# A nanobody on a Bacillales Nudix hydrolase domain: mutations in the CDR loops

## The starting design and how it sits

The target is a Nudix hydrolase domain-containing protein from Bacillales; Nudix enzymes typically cleave nucleoside diphosphates linked to other groups. The binder is a nanobody of 117 residues, and both chains are numbered sequentially.

Target sequence: MKKHRIRPTALILRDRHVLLIEYEENGEQHYNLPGGGLKKGETLIEGLVRELREEANVQAEVGPIAFIYEFHPLHQSGDYSPDERPSLHIVFACTLPEEQVPELPLNPDPMQVGVRWVPLHELGSLVLYPNIADYILKFADNPTVLPLIEDKYLQSYERRS

Starting binder sequence: QVQLVESGGGLVQAGGSLRLSCAASGITINFAAMAWYRQDPGKQRALVARISFSGSTKYDDSVKGRFTISRDNAKNTVHLQMNSLKPEDTAVYYCNADLPFAGRSYWGQGTQVTVSS

Modelled complex:
Amino acid sequence: MKKHRIRPTALILRDRHVLLIEYEENGEQHYNLPGGGLKKGETLIEGLVRELREEANVQAEVGPIAFIYEFHPLHQSGDYSPDERPSLHIVFACTLPEEQVPELPLNPDPMQVGVRWVPLHELGSLVLYPNIADYILKFADNPTVLPLIEDKYLQSYERRS
Amino acid sequence: QVQLVESGGGLVQAGGSLRLSCAASGITINFAAMAWYRQDPGKQRALVARISFSGSTKYDDSVKGRFTISRDNAKNTVHLQMNSLKPEDTAVYYCNADLPFAGRSYWGQGTQVTVSS
């Protein structure tokens, strides 16, 4: 099994909205928090700053870690292959200065179709990967470091049998 | 329900000291910027002292060296130590919690500080 991929990730909240990256594949939409895999030679903050520029065309002020999410293919709630690479998402709470307006970058990844402020009350109606809407709401209601979030305890979008 | 409750105000002679306390409930202050503001009759609230969630402090020039803001995250409280008080320090003092990572801000009810000459 490969070692965990490290994924610096941003949690950006404003006016009971969260900033999400919108993807569309085969007519199906899904969402992620901004972020992505750490590149060789980068610190976590450098990788996060790069991902925010690449996905949302913003420069954020990076704050404390809100939570860490672990995906492990042998300890998951879904049906990913046992050969899937495990990952750690290190989720930093961030703020955007008023002049930083999120927008789709000029050269987005092929499946990225948007960058959206999503109302928190609508999170339960979206396909968000990982399925951490409840933890986003918990942090928004009382900002503090949350316990480690393991995929095996998350509700799957597919029934697990 | 979020509440900020100030205490420690009152009447004091010039040159004396007071310690204001602000107890937070309904939130933890760990990721909050905490501040004390003052309000004079007919004026807008003005910043007196601020302490970031990481402990960095900022003071109005008129109180530097006399006032000290501090936080106790374990007790969920913030304090303002007010030394060498002057009559011009007389005002209502308000506790403020700014939660930038949640996009929210909260205010206390205020406590009166009166410094007699």

The structures are modelled, and the outcomes are computed estimates of interface quality that no experiment has tested.

The starting design meets the target mainly through CDR1 and CDR3. In CDR1, the binder's Phe31 lies against the target's Pro64, Phe139, Pro143, Thr144 and Val145, while Thr28 hydrogen-bonds to Asn142 through both backbone and side chain. In CDR3, Phe101 covers strand residues Gly63, Pro64, Ala93, Cys94 and Thr95 and reaches helical Phe139. Ala102 rests on Ala140 and Pro143, and Leu99 on Pro143. CDR2 contributes Phe53, against Pro64. One feature looks awkward: the binder's Arg104 sits near the target's Arg16, two positive charges close together.

## Phe31Ile and Leu99Ile

The first candidate changes two nonpolar residues to isoleucine. Phe31, in CDR1, packs against Pro64, Phe139, Pro143, Thr144 and Val145 of the target; Leu99, in CDR3, touches Pro143.

The pair is expected to reduce affinity greatly, so the starting design remains the working design. The model gives no reliable placement for either new side chain. A plausible reason is that isoleucine, though nonpolar, lacks the flat aromatic ring that Phe31 offers to so many neighbors.

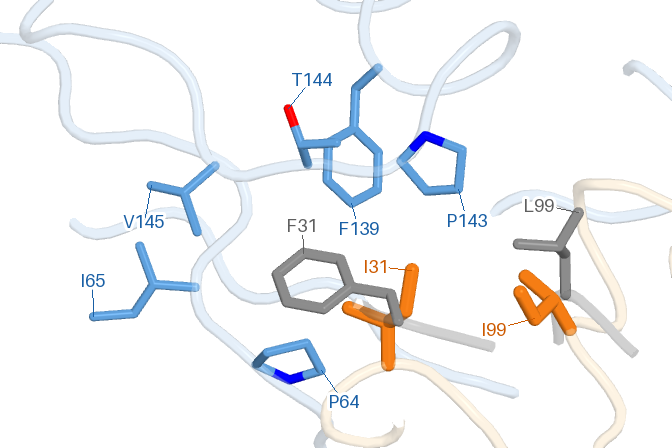
Close-up of Phe31Ile and Leu99Ile, with the old side chains in gray, the new ones in orange and the target's Pro64, Ile65, Phe139, Pro143, Thr144 and Val145 in blue. Only one of the repeated predictions is pictured each time, with dashes for its possible hydrogen bonds; the text counts only contacts that most of the models share.

## Phe31Arg, Leu99Val and Phe101Leu

Here Phe31 becomes a charged arginine, Leu99 a shorter valine, and Phe101 a leucine. The old residues are those of the starting design: Phe31 in its mostly nonpolar surroundings, Leu99 on Pro143, and Phe101 across Gly63, Pro64, Ala93, Cys94, Thr95 and Phe139.

This candidate is also expected to reduce affinity, and it is set aside. Again the new contacts cannot be read with any trust. Placing a positive charge among nonpolar target residues is a likely cost, but with three mutations together the blame cannot be divided.

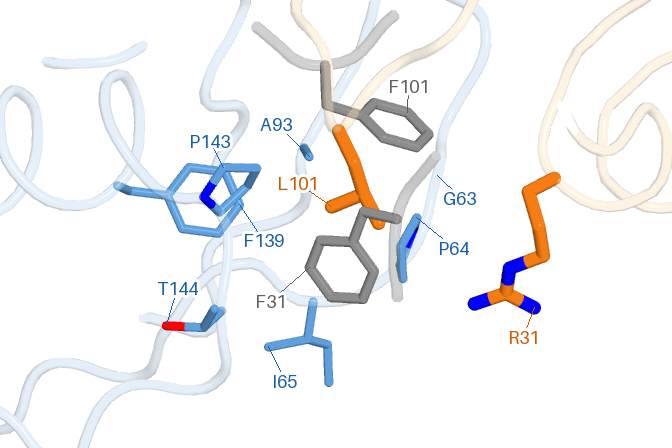
Close-up of Phe101Leu and Phe31Arg with the target's Gly63, Pro64, Ile65, Ala93, Phe139, Pro143 and Thr144.

## Ser54Asn and Pro100Val

This candidate turns to residues at the margin. Ser54, in CDR2, has no lasting contact with the target, and Pro100, in CDR3, only grazes Thr95.

Together the two mutations are expected to enhance affinity, and the candidate becomes the working design. Yet the local picture hardly changes: Asn54 still makes no steady contact, and Val100 touches Thr95 as lightly as proline did. The contacts do not explain the gain.

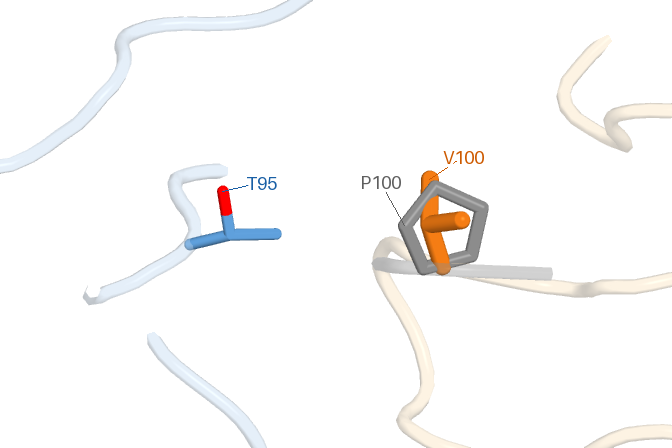
Close-up of Pro100Val with the target's Thr95.

## Thr28His and Gly103Met

Thr28, in CDR1, holds Asn142 with backbone and side-chain hydrogen bonds. Gly103, in CDR3, comes only lightly near the target's Asp15. The candidate gives both positions larger side chains, histidine and methionine.

The change is expected to reduce affinity, and the working design stands. His28 now hydrogen-bonds to and packs against Thr144 instead of holding Asn142, and Met103 lies on Asp15. Elsewhere, Phe101 loses Gly63 and Ala102 loses Ala140, although Arg104 also moves out of Arg16's neighborhood. One likely weakness is the match at 103, where a nonpolar side chain meets a charged one.

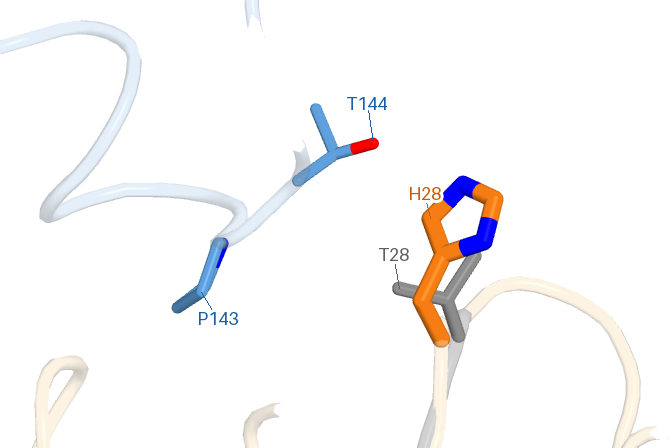
Close-up of Thr28His with the target's Pro143 and Thr144, the old binder laid onto the new pose.

## Thr28Asn and Ala102Ser

Thr28 is mutated again, this time to asparagine, losing its methyl group but staying polar. With it, Ala102 in CDR3 becomes serine; the alanine rests on the target's Ala140 and Pro143.

A large reduction in affinity is expected, and the candidate is dropped. Neither new residue has a dependable modelled position. Serine's hydroxyl may suit the nonpolar surface of Ala140 and Pro143 less well than alanine's methyl, though the asparagine could equally be at fault.

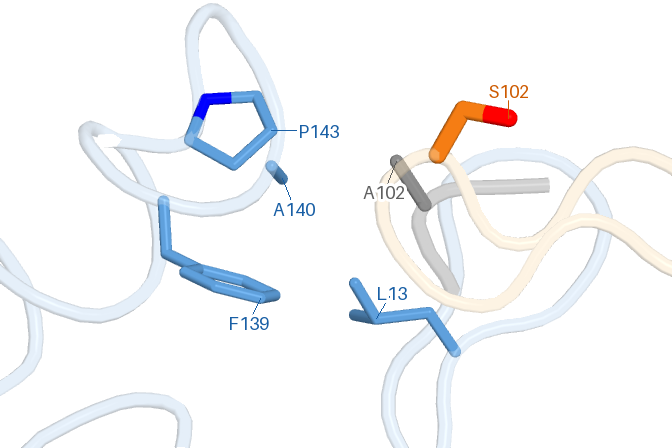
Close-up of Ala102Ser with the target's Leu13, Phe139, Ala140 and Pro143.

## Thr28Ser, Val100Ser and Gly103Ser

Three positions become serine at once: Thr28, bonded to Asn142; Val100, which skims Thr95; and Gly103, which is just within reach of Asp15.

Affinity is expected to stay about the same, so the working design is kept. The contacts are reshuffled. Ser28 gives up Asn142 and merely brushes Pro143, but the backbone of the binder's Gly26 now hydrogen-bonds to Asn142. Ser100 gains a hydrogen bond to Thr95, while Ser103 has no steady partner. Phe53 picks up Gly63; Phe101 gains Pro143 but loses Gly63 and Thr95, and Ala102 loses Ala140. The new polar contacts may roughly offset the lost packing.

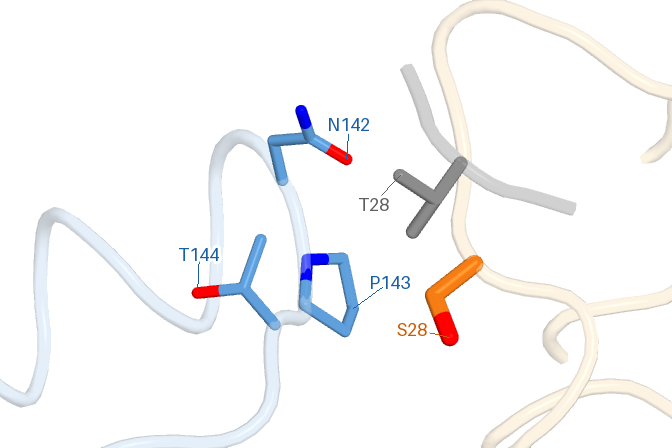
Close-up of Thr28Ser with the target's Asn142, Pro143 and Thr144.

## Val100Leu and Phe101Gln

Two neighbors in CDR3 change. Val100, lightly touching Thr95, becomes the larger leucine. Phe101, packed on Gly63, Pro64, Ala93, Cys94, Thr95 and Phe139, becomes glutamine, which is polar and has no ring.

The candidate is expected to reduce affinity severely and is not carried forward. The modelled interface is too uncertain to assign new contacts. The probable reason is the exchange of an aromatic side chain for a polar one on a largely nonpolar patch, though leucine's part is not isolated.

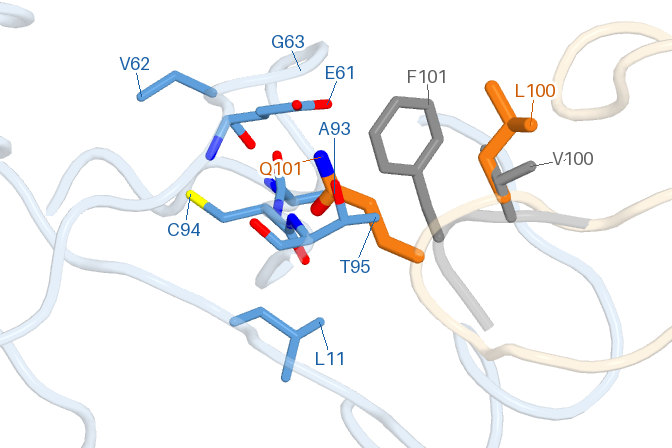
Close-up of Phe101Gln and Val100Leu with the target's Leu11, Glu61, Val62, Gly63, Ala93, Cys94 and Thr95, the variant laid onto the earlier design's pose.

## Ile27Thr, Thr28Tyr and Val100Asn

In CDR1, Ile27 packs against Asn142 and Thr28 hydrogen-bonds to it; in CDR3, Val100 skims Thr95. The candidate makes the first smaller and polar, the second large and aromatic, and the third polar.

It is expected to reduce affinity by a wide margin, leaving the working design in place. No new contact can be assigned with confidence. Tyrosine may simply be too bulky for the place of a small threonine, but the three mutations are not separated.

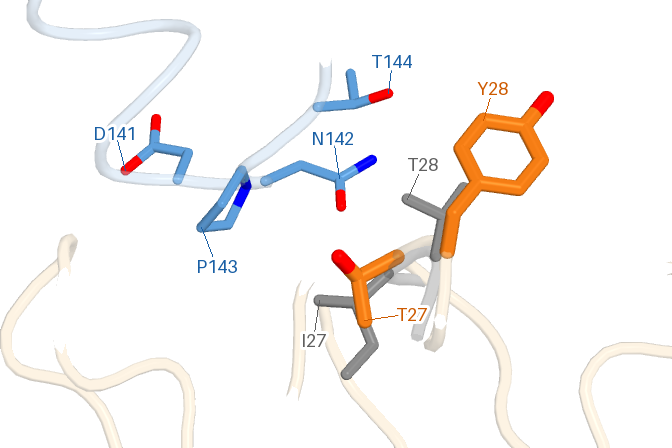
Close-up of Thr28Tyr and Ile27Thr with the target's Asp141, Asn142, Pro143 and Thr144, the variant laid onto the earlier design's pose.

## Asn30Ile and Ser105Asp

Neither old residue has a steady contact: Asn30 lies in CDR1, near the Phe31 that does so much, and Ser105 lies late in CDR3. One becomes nonpolar, the other negatively charged.

This candidate is expected to enhance affinity and becomes the working design. Ile30 now packs on Pro64, whereas Asp105 still touches nothing steadily. Phe31 extends to Ile65 and Ala66, and Thr28 packs on Thr144. There are losses too: Thr28's backbone hydrogen bond to Asn142, Phe53's contact with Pro64 and Leu99's with Pro143. The fit of a nonpolar side chain against proline is a reasonable explanation, with any share due to Asp105 unknown.

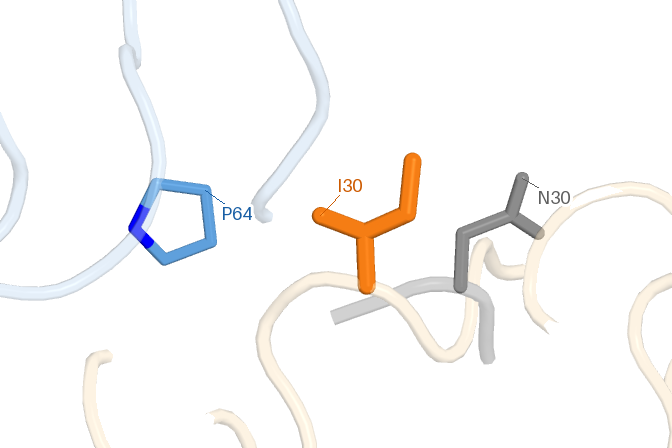
Close-up of Asn30Ile with the target's Pro64.

## Leu99Glu and Ala102Val

Both mutations fall in CDR3. In the working design Leu99 now only skims Pro143, and Ala102 packs on that same proline. Leucine gives way to a negatively charged glutamate, and alanine to the larger, still nonpolar valine.

The pair is expected to enhance affinity, and it is carried forward. Val102 reaches Phe139 and Ala140 as well as Pro143, and Glu99 packs on Pro143. Phe53 regains Pro64 while losing Thr95; Phe101 regains Gly63 and Pro64 while losing Phe139. Valine's extra nonpolar surface probably helps, but the two mutations are never tested apart.

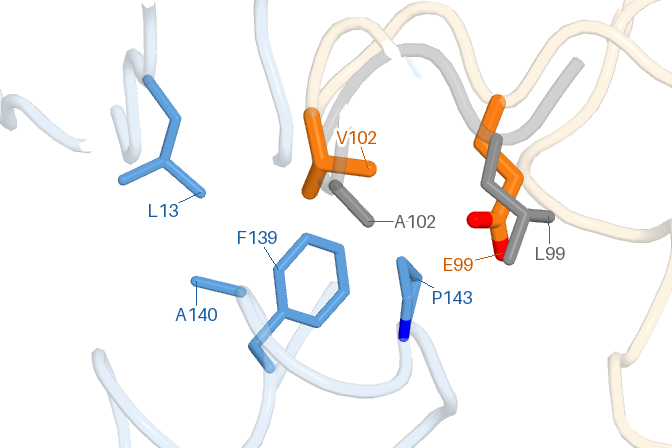
Close-up of Ala102Val and Leu99Glu with the target's Leu13, Phe139, Ala140 and Pro143.

## Gly26Phe and Phe101Leu

Gly26, at the start of CDR1, lightly touches Asn142. Phe101 covers Gly63, Pro64, Ala93, Cys94 and Thr95. The candidate adds a ring at the first position and removes one at the second.

Affinity is expected to be reduced, so the working design does not change. Phe26 finds no steady contact. Leu101 packs on Leu13, Thr95 and Phe139, abandoning most of the strand surface, and Arg104 loses its side-chain hydrogen bond to the backbone of Ala140 along with its closeness to Arg16. Phe53 gains Thr95. Leucine, smaller and without a ring, appears to be a poorer cover for this patch.

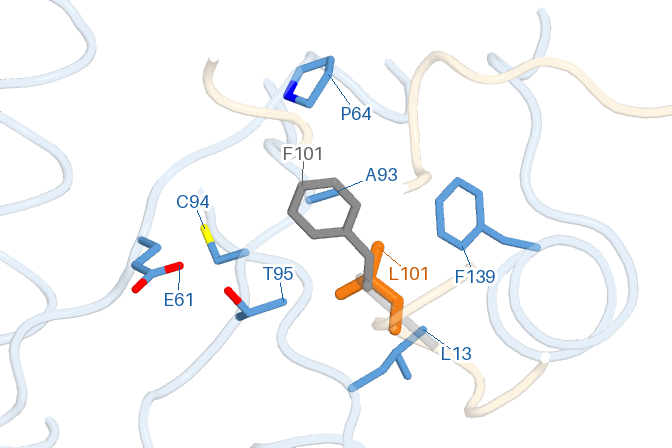
Close-up of Phe101Leu with the target's Leu13, Glu61, Pro64, Ala93, Cys94, Thr95 and Phe139.

## Ile27Leu and Val102Leu

These are conservative on paper, each leaving a nonpolar side chain. Ile27 in CDR1 lightly touches Asn142; Val102 in CDR3 packs on Phe139, Ala140 and Pro143.

Even so, the candidate is expected to reduce affinity greatly and goes no further. The new side chains cannot be placed reliably. Leucine is larger than valine and may crowd position 102, though Ile27Leu remains a possible contributor.

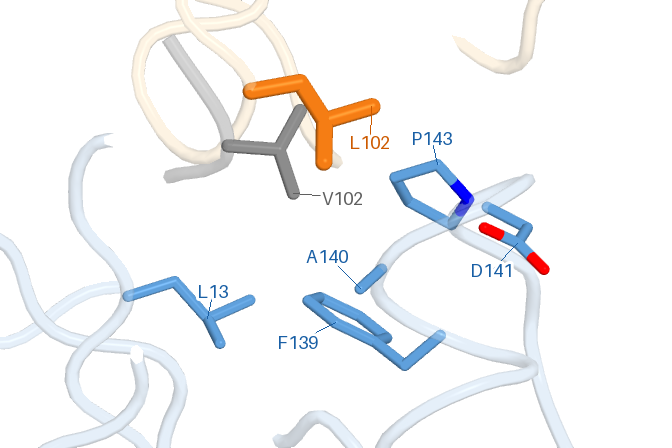
Close-up of Val102Leu with the target's Leu13, Phe139, Ala140, Asp141 and Pro143.

## Gly26Ala and Phe101Ser

Gly26, with its light touch on Asn142, gains a methyl group. Phe101, still packed across Gly63, Pro64, Ala93, Cys94 and Thr95, is cut down to a small polar serine.

A large loss of affinity is expected, and the working design is retained. The whole binder shifts on the target. Ser101 now meets Ala140 and Pro143, and Ala26 has no steady contact. The binder's Arg50 forms a salt bridge with the target's Glu61, and Asp98 hydrogen-bonds to and packs on Thr95, but Thr28 loses Thr144, Ile30 loses Pro64 and Phe31 loses Ile65. The new polar contacts seemingly do not replace the lost aromatic packing.

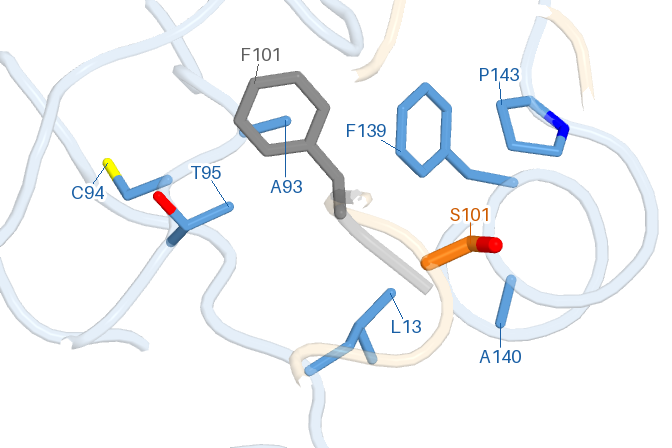
Close-up of Phe101Ser with the target's Leu13, Ala93, Cys94, Thr95, Phe139, Ala140 and Pro143.

## Gly26Trp, Ile27Tyr and Phe31Tyr

All three CDR1 mutations introduce large aromatic residues. Gly26 and Ile27 each only graze Asn142, whereas Phe31 packs on Pro64, Ile65, Ala66, Ala93, Phe139, Pro143, Thr144 and Val145.

The candidate is expected to reduce affinity markedly and is rejected. Tyr31 keeps Pro64, Phe139, Pro143 and Thr144, and its side chain hydrogen-bonds to the backbone of Ile65, but its packing on Ile65, Ala66, Ala93 and Val145 is gone. Trp26 and Tyr27 have no steady contacts, and Ile30 leaves Pro64. Tyrosine's polar hydroxyl may fit this nonpolar site less well, although the two bulky neighbors could also be responsible.

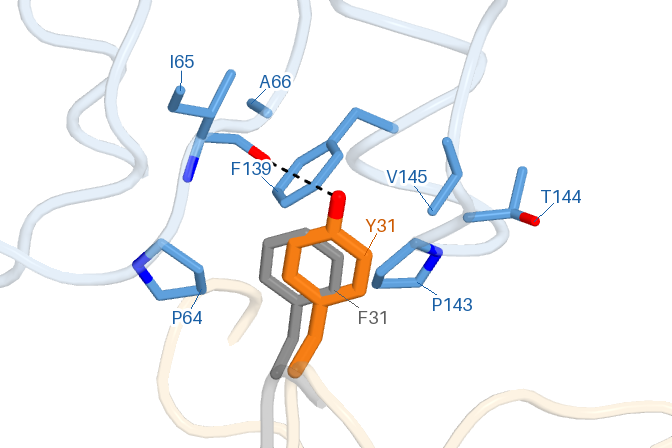
Close-up of Phe31Tyr with the target's Pro64, Ile65, Ala66, Phe139, Pro143, Thr144 and Val145.

## Phe31Ala and Phe53Leu

Two aromatic residues are trimmed. Phe31 has the broad contacts just described, and Phe53 in CDR2 packs on Val62, Gly63 and Pro64.

The expected result is a large reduction in affinity, and the mutations are not kept. The model offers no firm placement for Ala31 or Leu53. Losing two rings from a nonpolar interface is the likely cause, without showing which matters more.

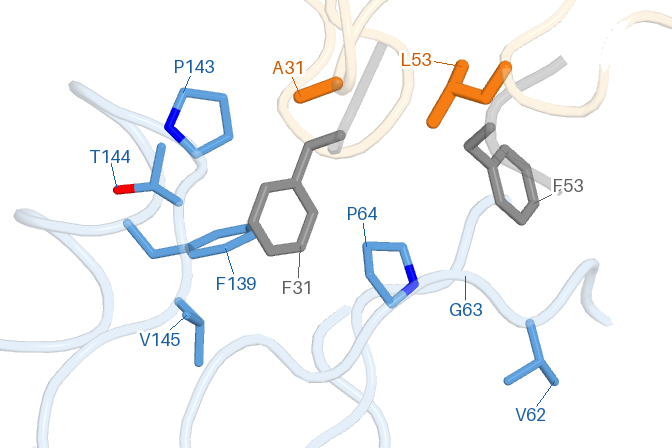
Close-up of Phe31Ala and Phe53Leu with the target's Val62, Gly63, Pro64, Phe139, Pro143, Thr144 and Val145.

## Gly26Asn, Ile27Met and Glu99Gln

Gly26 and Ile27 both skim Asn142, and Glu99 packs on Pro143. The candidate brings in asparagine, methionine and glutamine, the last removing a negative charge at nearly constant size.

It is expected to enhance affinity and becomes the working design. Asn26 makes a backbone hydrogen bond to Asn142, Met27 touches that residue as lightly as before, and Gln99 keeps its place on Pro143. The added hydrogen bond may contribute, but the three effects are not separated.

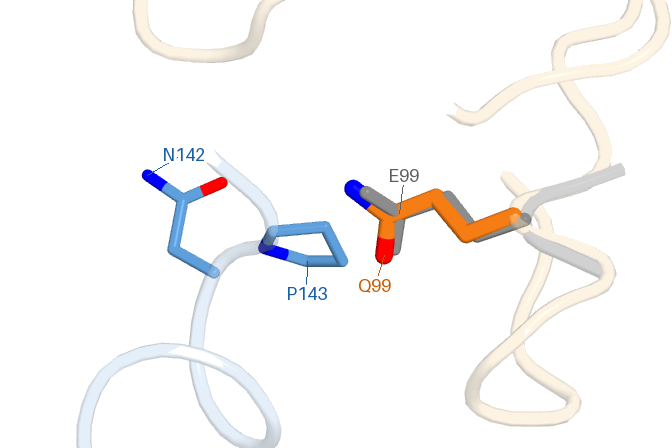
Close-up of Glu99Gln with the target's Asn142 and Pro143.

## The final design

The last working design is the overall best, with a predicted affinity far above that of the starting design and a confidently modelled interface.

Final binder sequence: QVQLVESGGGLVQAGGSLRLSCAASNMTIIFAAMAWYRQDPGKQRALVARISFNGSTKYDDSVKGRFTISRDNAKNTVHLQMNSLKPEDTAVYYCNADQVFVGRDYWGQGTQVTVSS

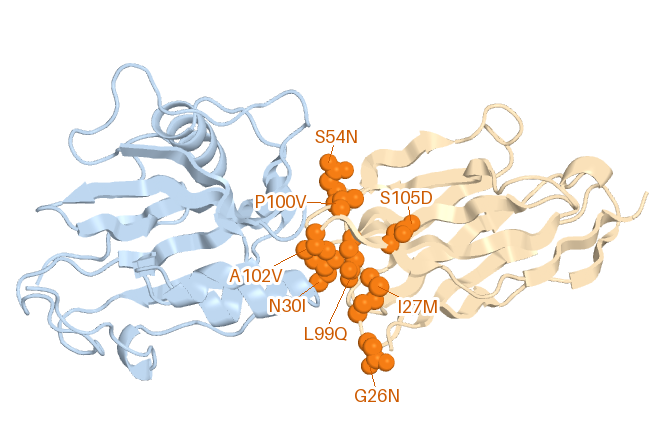
The whole final complex, with the target in pale blue, the binder in pale orange and the side chains that differ from the start as orange spheres.

## What this target wants from a binder

The predictions favor a nonpolar, aromatic core. Position 31 should stay phenylalanine: isoleucine, arginine, tyrosine and alanine all appear in weaker candidates, though always with other mutations. Position 101 also favors phenylalanine over leucine, glutamine or serine, with the same caveat. Phe53 supports them against Glu61, Gly63 and Pro64, but its only replacement came alongside the loss of Phe31.

Around that core, size matters. Position 102 seems to want a compact nonpolar residue, with valine favored and serine or leucine best avoided. Isoleucine at 30 suits Pro64. At 28, threonine is the safe choice; serine looks tolerable, while histidine, asparagine and tyrosine appear only in weaker candidates.

The rim is more permissive. Position 99 can be polar, and glutamine rests on Pro143 without a charge. At 26, asparagine is favored, while phenylalanine, alanine and tryptophan accompany losses. Methionine is accepted at 27, and valine at 100, for reasons the contacts leave open. The gains with Asn54 and Asp105 are equally unexplained, since neither touches the target steadily. Arg104 hydrogen-bonds to the backbone of Ala140 and Asp141 but still sits near the target's Arg16, a remaining compromise.